Our target is internal virion protein A, or possibly one domain of it. The site we care about combines a largely hydrophobic helical surface with neighbouring strands and a few polar loops.

Here is the target: MITFTDLREAGTEQTLAWLTALSENLRPSDRDEIAATHDLDPLLSLTTSVMLSDMAWIIHADGAPVAVFGCASSGCPGSGLVWMMGTPAMDVRPTALGIARATLPYLRRMHALYPCLWNHIDARNEKSMTWLRWSGFRLLEAHPEHGRERRLFFTFARYDPHV

And here is our starting minibinder, 78 residues long: MKLKIFYTGKISSIKNSDLFKELMKLYNVYVYVVDEDGNETPLEIREDDDIDELRAKYELISLDVDEEDIVLRFKKKD

Structure prediction before any mutation:
């Protein structure tokens, strides 16, 4: 059973407990991406992402926290940064497909704020690129020396289909 | 994929004040107010301060992360 909890409505203690659990069990692809850009403590990365987000949710699969995602201002009108981090459990079939389907209404909510949702993705993060393709994002420009580790990243974007 | 840290100074305000306070307990957070001339003055924020007052007076213009150091820059709202 896949459920979503709105972090704008959740208590802070509970939110930190979920983010701590996620940070301690991040997918290798998400850990590698964090290291490539900023070499941040994963908990710091998740906490700052939620703190700055207009909208953010924890995804539970069978009662366990498996992912967190949301959107924040990009600094440009009409566009927002979308982000998602998770545990290996989010990628296990059939859970992965269920998450991708159940996330679509939340993408629609984010598009109410931002007609364009975008970000950068590490080319090595194949799990997240699979999710992006399923969710209607397109890969765009290449950035061959992005971040602290100067690695290949792609820009990705999704435009509101109802515009 | 992670939230991109802004370098343009066009980010919105902190959206979750309680989570910000927890961040300040966990990491080295430095806060500055930037004036019209670009001068930065440290802003002391205590654990028990009302972050809603900070959001009312100031607009967050940048958040920079360098390892475990977090630098927040604000400007006064007009």
């Amino acid at each position: 059973m896949i459920t979503f909890t709105d972090l704008r409505e959740a208590g802070t203690e509970q939110t930190l407990a979920w983010l701590t659990a996620l940070s301690e069990n991040l997918r290798p692809s998400d850990r590698d991406e964090i290291a490539a850009t900023h070499d941040l403590d994963p908990l710091l990365s998740l906490t700052t992402s939620v703190m700055l987000s207009d909208m953010a949710w924890i995804i539970h699969a069978d009662g366990a926290p498996v992912a967190v995602f949301g959107c924040a201002s990009s600094g440009c009108p009409g566009s927002g940064l979308v982000w998602m981090m998770g545990t290996p459990a989010m990628d296990v079939r059939p859970t992965a497909l269920g998450i991708a389907r159940a996330t679509l209404p939340y993408l629609r909510r984010m598009h109410a704020l931002y007609p364009c949702l975008w970000n950068h993705i590490d080319a090595r993060n194949e799990k997240s690129m699979t999710w992006l393709r399923w969710s209607g994002f397109r890969l765009l420009e290449a950035h061959p020396e992005h971040g602290r580790e100067r690695r290949l990243f792609f820009t990705f974007a999704r435009y509101d289909p109802h515009v | 994929m992670k939230l991109k840290i802004f370098y343009t100074g066009k980010i919105s305000s902190i959206k979750n004040s309680d989570l910000f306070k927890e961040l300040m307990k966990l990491y080295n957070v430095y806060v500055y107010v930037v004036d019209e001339d670009g001068n930065e003055t440290p802003l002391e924020i205590r654990e028990d301060d009302d972050i809603d007052e900070l959001r009312a007076k100031y607009e967050l213009i940048s958040l920079d992360v360098d390892e475990e150091d977090i630098v927040l820059r604000f400007k006064k709202k007009d």

All the structures and binding outcomes that follow are computed estimates; none has been measured.

## Round 1: L3I and I11M

We begin in the binder's opening loop. Leu3 nestles against the target's Ser49, Leu52, Ala72, Leu81 and Trp83, while Ile11 grazes its Gly75. The variant's predicted grip neither tightens nor loosens, so we keep the starting design. Ile3 has no lasting contact, and Met11 just brushes target Ser73. The contacts don't explain why so little changes.

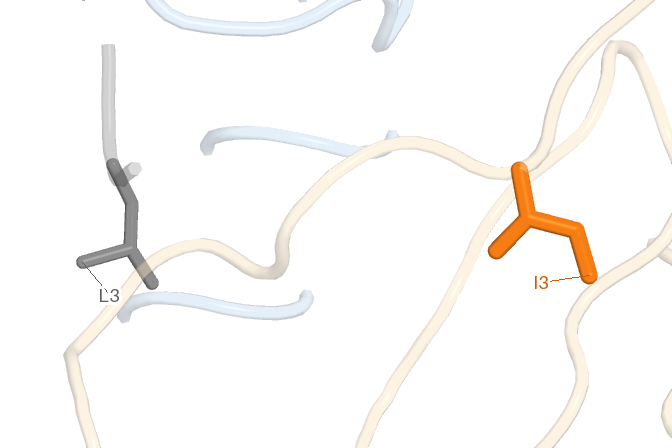
L3I, with the old binder laid onto the new pose: old side chains are gray, new ones orange and target residues blue, though none is near enough to draw here. Throughout, dashed lines are the polar contacts of just the one model drawn; the text follows the consensus of the predictions, so the two can differ.

## Round 2: L19I and Y27L

Leu19, in the binder's first helix, touches target Leu16, Thr47, Val50 and Met51. Binder Tyr27 hydrogen-bonds to target Asp41 and leans on Leu44. With both replacements, predicted binding is weaker than for the starting design. No reliable pose emerges, but leucine cannot make tyrosine's hydrogen bond, which may contribute.

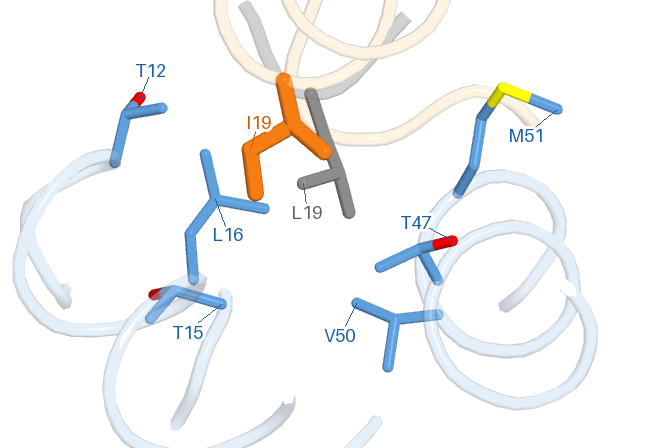
L19I beside target Leu16, Thr47, Val50 and Met51.

## Round 3: K15Y and F20Q

The binder's loop residue Lys15 forms a salt bridge with target Asp54, touches Leu52 and Ser53, and bonds backbone to backbone with Met51. Binder Phe20 also rests on that methionine. The prediction: probably a worse binder. Its placement is uncertain; losing either the charge or the hydrophobic ring could be responsible.

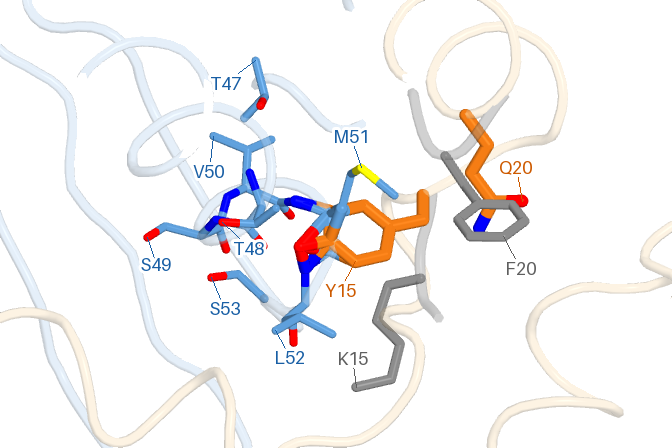
K15Y and F20Q with the target stretch from Thr47 to Ser53.

## Round 4: D18S and F20M

Both positions lie in the binder's helix, Asp18 against target Thr12 and Phe20 against Met51. The modelled grip loosens. Without a dependable pose, we can only suspect that flexible methionine is a poor substitute for a flat ring.

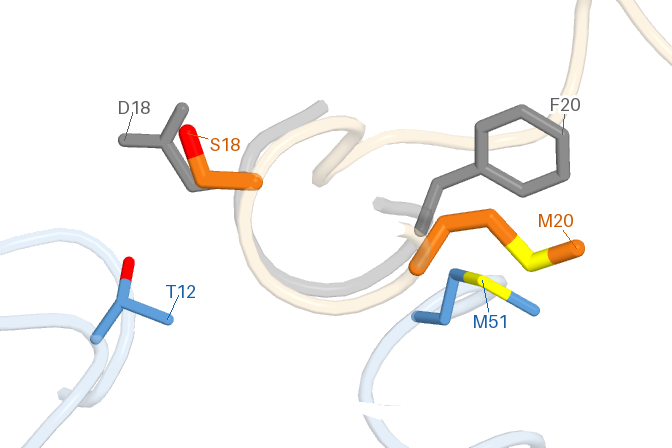
F20M and D18S near target Thr12 and Met51.

## Round 5: K10R and F20D

The binder's loop residue Lys10 touches target Gly75, and Phe20, remember, meets Met51. With this pair in place, computed binding is weaker than for the starting design. The pose is unresolved, though putting a charge beside a greasy methionine is plausibly costly.

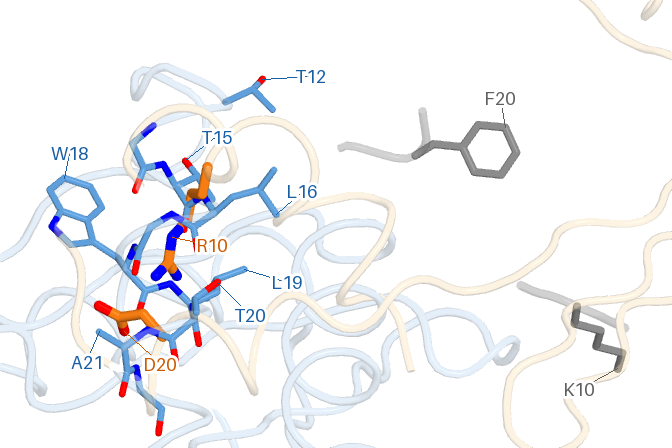
K10R and F20D, laid onto the earlier design's pose, with target residues including Thr12, Leu16 and Trp18.

## Round 6: D18F and F20M

We return to the binder's contacts with target Thr12 and Met51, now putting a ring at position 18. This is predicted to be a poorer binder, with no trustworthy pose. Every variant lacking Phe20 has lost ground, suggesting that it matters, although it never changes alone.

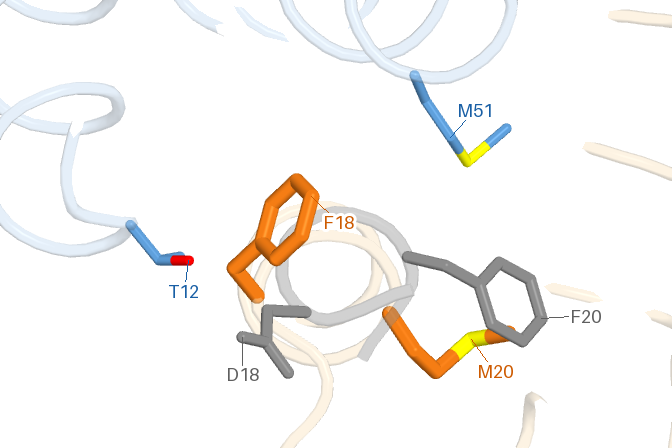
D18F and F20M, laid onto the earlier design's pose, near target Thr12 and Met51.

## Round 7: K2I and D18L

Binder Lys2 lies against target Thr37 and Met85, hydrogen-bonds to His38, and bonds through its backbone to Asn119. Asp18 touches target Thr12. The predicted grip slackens, and the new contacts are uncertain. Losing the histidine bond might matter, but so might losing Asp18.

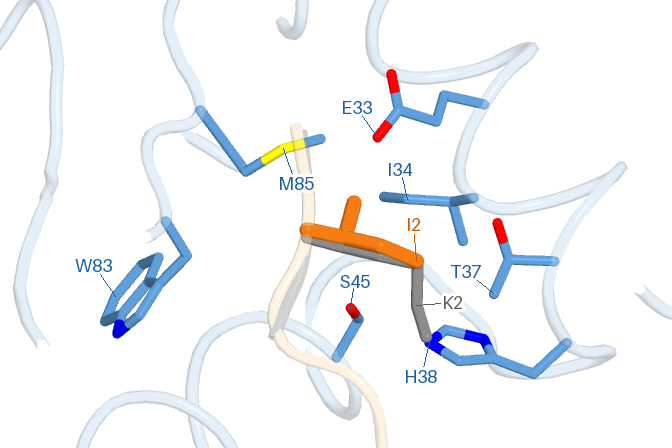
K2I among target Glu33, Ile34, Thr37, His38 and Met85.

## Round 8: K4S and L23I

The binder's loop residue Lys4 skims target Leu81, Asn119 and His120; its helical Leu23 sits against Leu44, Thr47 and Met51. With these replacements, predicted binding is stronger, and we carry both forward. Ser4 hardly touches the target, Ile23 keeps Thr47, and binder Ile11 picks up target Leu52. Perhaps the binder settles more comfortably, but the contacts offer no clear explanation.

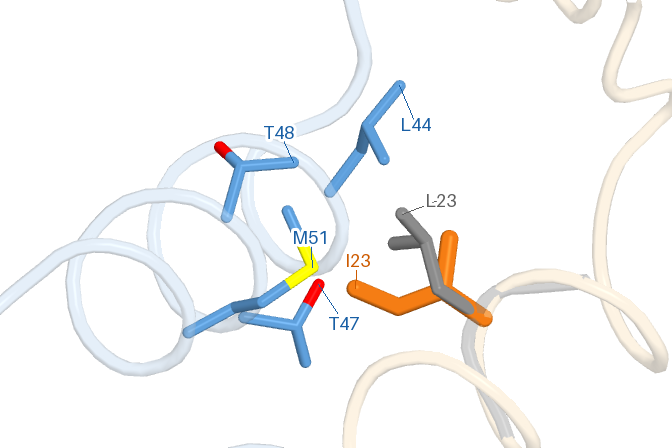
L23I beside target Leu44, Thr47, Thr48 and Met51.

## Round 9: L3F and S4K

Binder Leu3 now contacts target Ser49, Ala72, Leu81 and Trp83, while Ser4 grazes Leu81 and Asn119. The computed verdict: probably worse than the best design so far. There is no convincing pose. Phenylalanine may crowd that hollow, or restoring lysine may undo part of the previous gain.

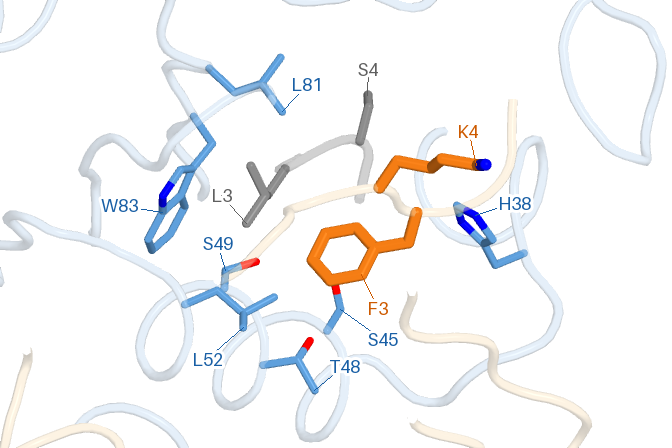
L3F and S4K, laid onto the earlier design's pose, near target Ser49, Leu52, Leu81 and Trp83.

## Round 10: S12N and Y27L

Binder Ser12, in a loop, has no steady partner; Tyr27 hydrogen-bonds to target Asp41 and touches Leu44. The modelled grip loosens sharply, and the pose is unsettled. Both variants carrying Y27L have now suffered, which points toward the tyrosine without isolating it.

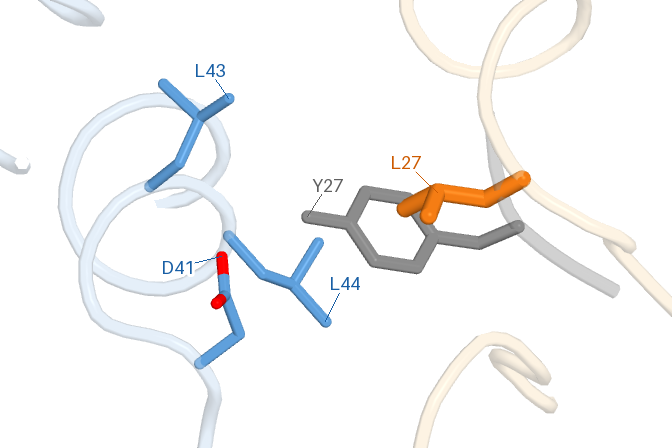
Y27L near target Asp41, Leu43 and Leu44.

## Round 11: K15R and E67M

Binder Lys15 holds its salt bridge to target Asp54, while Glu67, in another binder loop, makes no lasting contact. With both replaced, expected binding is weaker than for the best design so far. Yet Arg15 keeps all of lysine's contacts and Met67 gains none, so the contacts leave this unexplained.

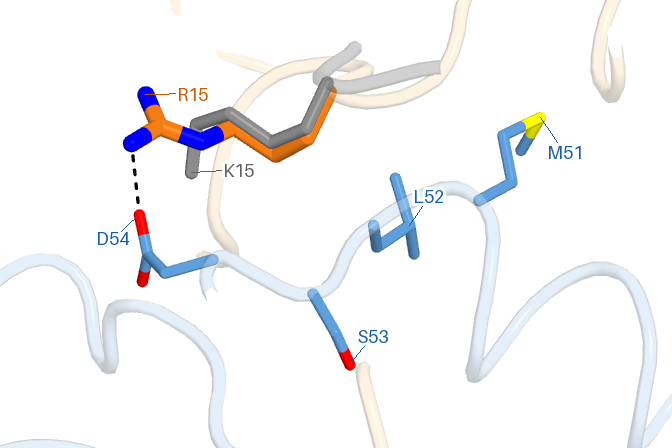
K15R with target Met51, Leu52, Ser53 and Asp54.

## Round 12: S12F and V65Q

Binder Ser12 is still unengaged, and Val65, on the third strand, touches target Leu40 and Leu44. The prediction is a far better binder, and we keep both replacements.

Phe12 reaches target Leu52, Ala72 and Leu81, while binder Ile11 gives up Leu52. Gln65 retains valine's contacts and hydrogen-bonds to both the backbone and side chain of target Asp41. Binder Leu63 also gains target Leu40. Covering a hydrophobic patch and satisfying a polar edge could each help; we cannot divide the credit.

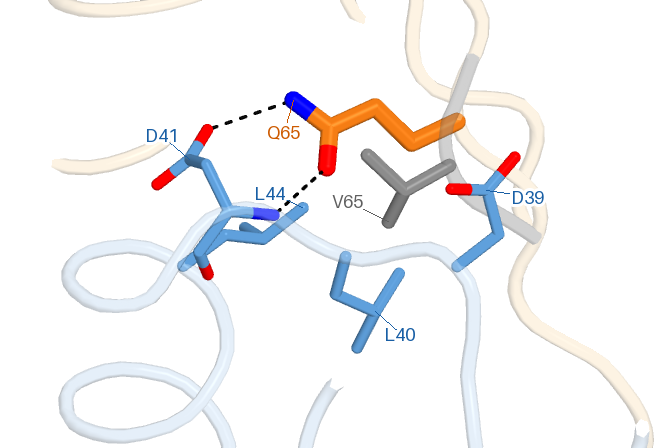
V65Q, with the old binder laid onto the new pose, near target Asp39, Leu40, Asp41 and Leu44.

## Round 13: I5L and I23F

Binder Ile5 brushes target Leu52, and Ile23 now meets Thr47 and Thr48. The predicted grip is looser than for the best design so far. Leu5 engages target Thr48 and Leu52, and Phe23 reaches Leu44, Thr47 and Met51. However, binder Ile14 and Tyr27 lose their packing against target Met51 and Asp41, respectively. The larger ring may be disturbing its neighbours.

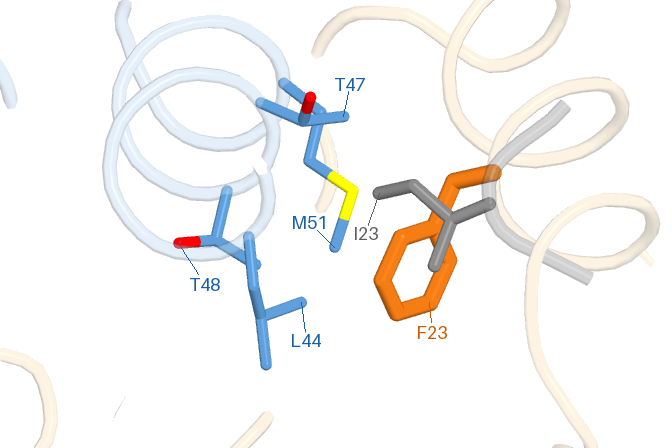
I23F beside target Leu44, Thr47, Thr48 and Met51.

## Round 14: K2F and I5V

Binder Lys2 currently touches target Ile34, hydrogen-bonds to His38, and bonds through its backbone to Glu33 and Asn119. Ile5 still skims target Leu52. With these replacements, computed binding is stronger, and both stay.

Phe2 spreads across target Ile34, Thr37, His38 and Met85, keeping the Asn119 bond, while Val5 remains peripheral. Broad aromatic packing is a plausible reason, though neither replacement is tested alone.

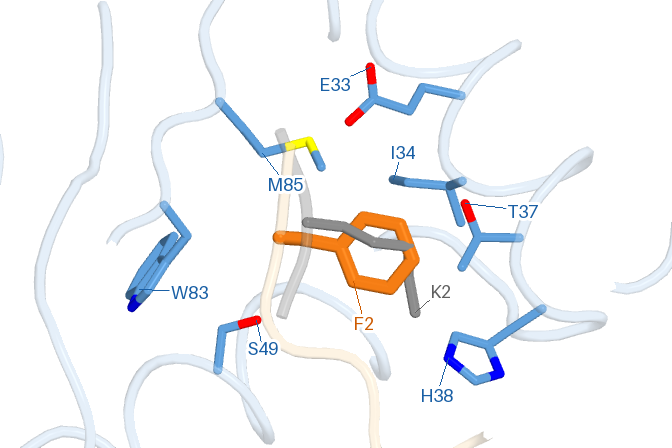
K2F among target Ile34, Thr37, His38 and Met85.

## Round 15: F2V and V5F

Now we swap the binder's ring, which covers that patch, with the valine grazing target Leu52. The forecast: probably a weaker binder than the best design so far. The pose shifts. Val2 gains target Glu33 but loses Met85, and binder Met1 loses its Glu33 bond. Phe5 reaches target His38, Leu40, Thr48 and Leu52, apparently without compensating.

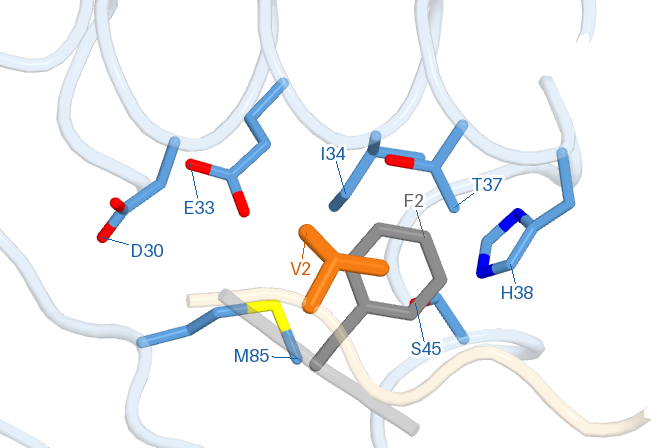
F2V near target Glu33, Ile34, Thr37, His38 and Met85.

## Round 16: F2V and L63V

Binder Phe2 covers the same patch, and Leu63, on the third strand, touches target Leu40 and Thr48. The modelled grip weakens, so neither replacement stays. The pose shifts again: Val2 loses packing against target His38 and Met85, Val63 loses Thr48, and binder Phe12 leaves Leu52. Valine may simply be too short at either position.

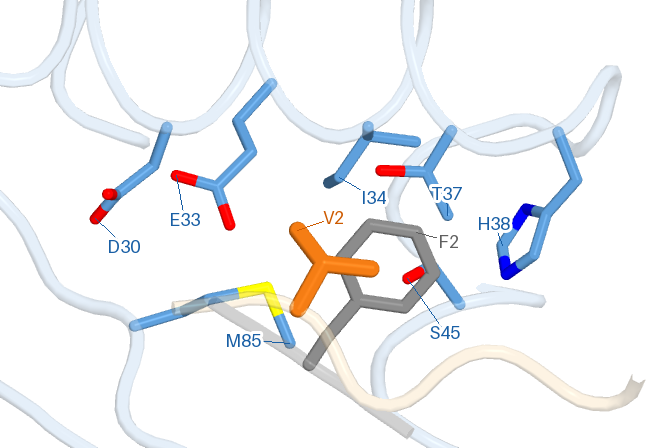
F2V with target Asp30, Glu33, Ile34, Thr37, His38 and Met85.

## What this target wants

The best design overall comes from round 14. It carries K2F, K4S, I5V, S12F, L23I and V65Q, and is predicted to bind far better than the start.

Here is its sequence: MFLSVFYTGKIFSIKNSDLFKEIMKLYNVYVYVVDEDGNETPLEIREDDDIDELRAKYELISLDQDEEDIVLRFKKKD

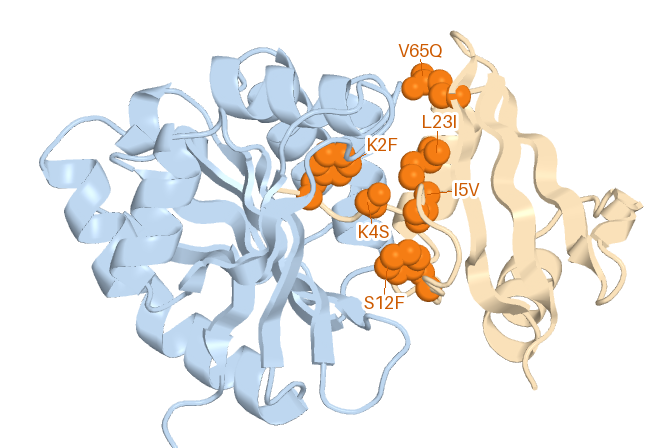
The final complex, with the target pale blue, the binder pale orange and side chains that differ from the start as orange spheres.

So, the predictions favor a hydrophobic opening loop on the binder: Met1 against target Trp83, Trp131 and Phe156, an aromatic ring at position 2 over His38 and Met85, and Leu3 and Phe12 against Leu52 and Leu81. Around target Met51, they favor keeping the binder's nonpolar Leu19 and Phe20, with Ile23 on target Thr47 and Lys15 paired with Asp54. At target Asp41, they favor hydrogen-bonding partners, here Tyr27 and Gln65.

They disfavor variants that shrink binder position 2 to valine, put phenylalanine at 3 or 23, or replace Lys15, Asp18, Phe20 or Tyr27. Because the replacements always come in pairs, each of these preferences remains an inference.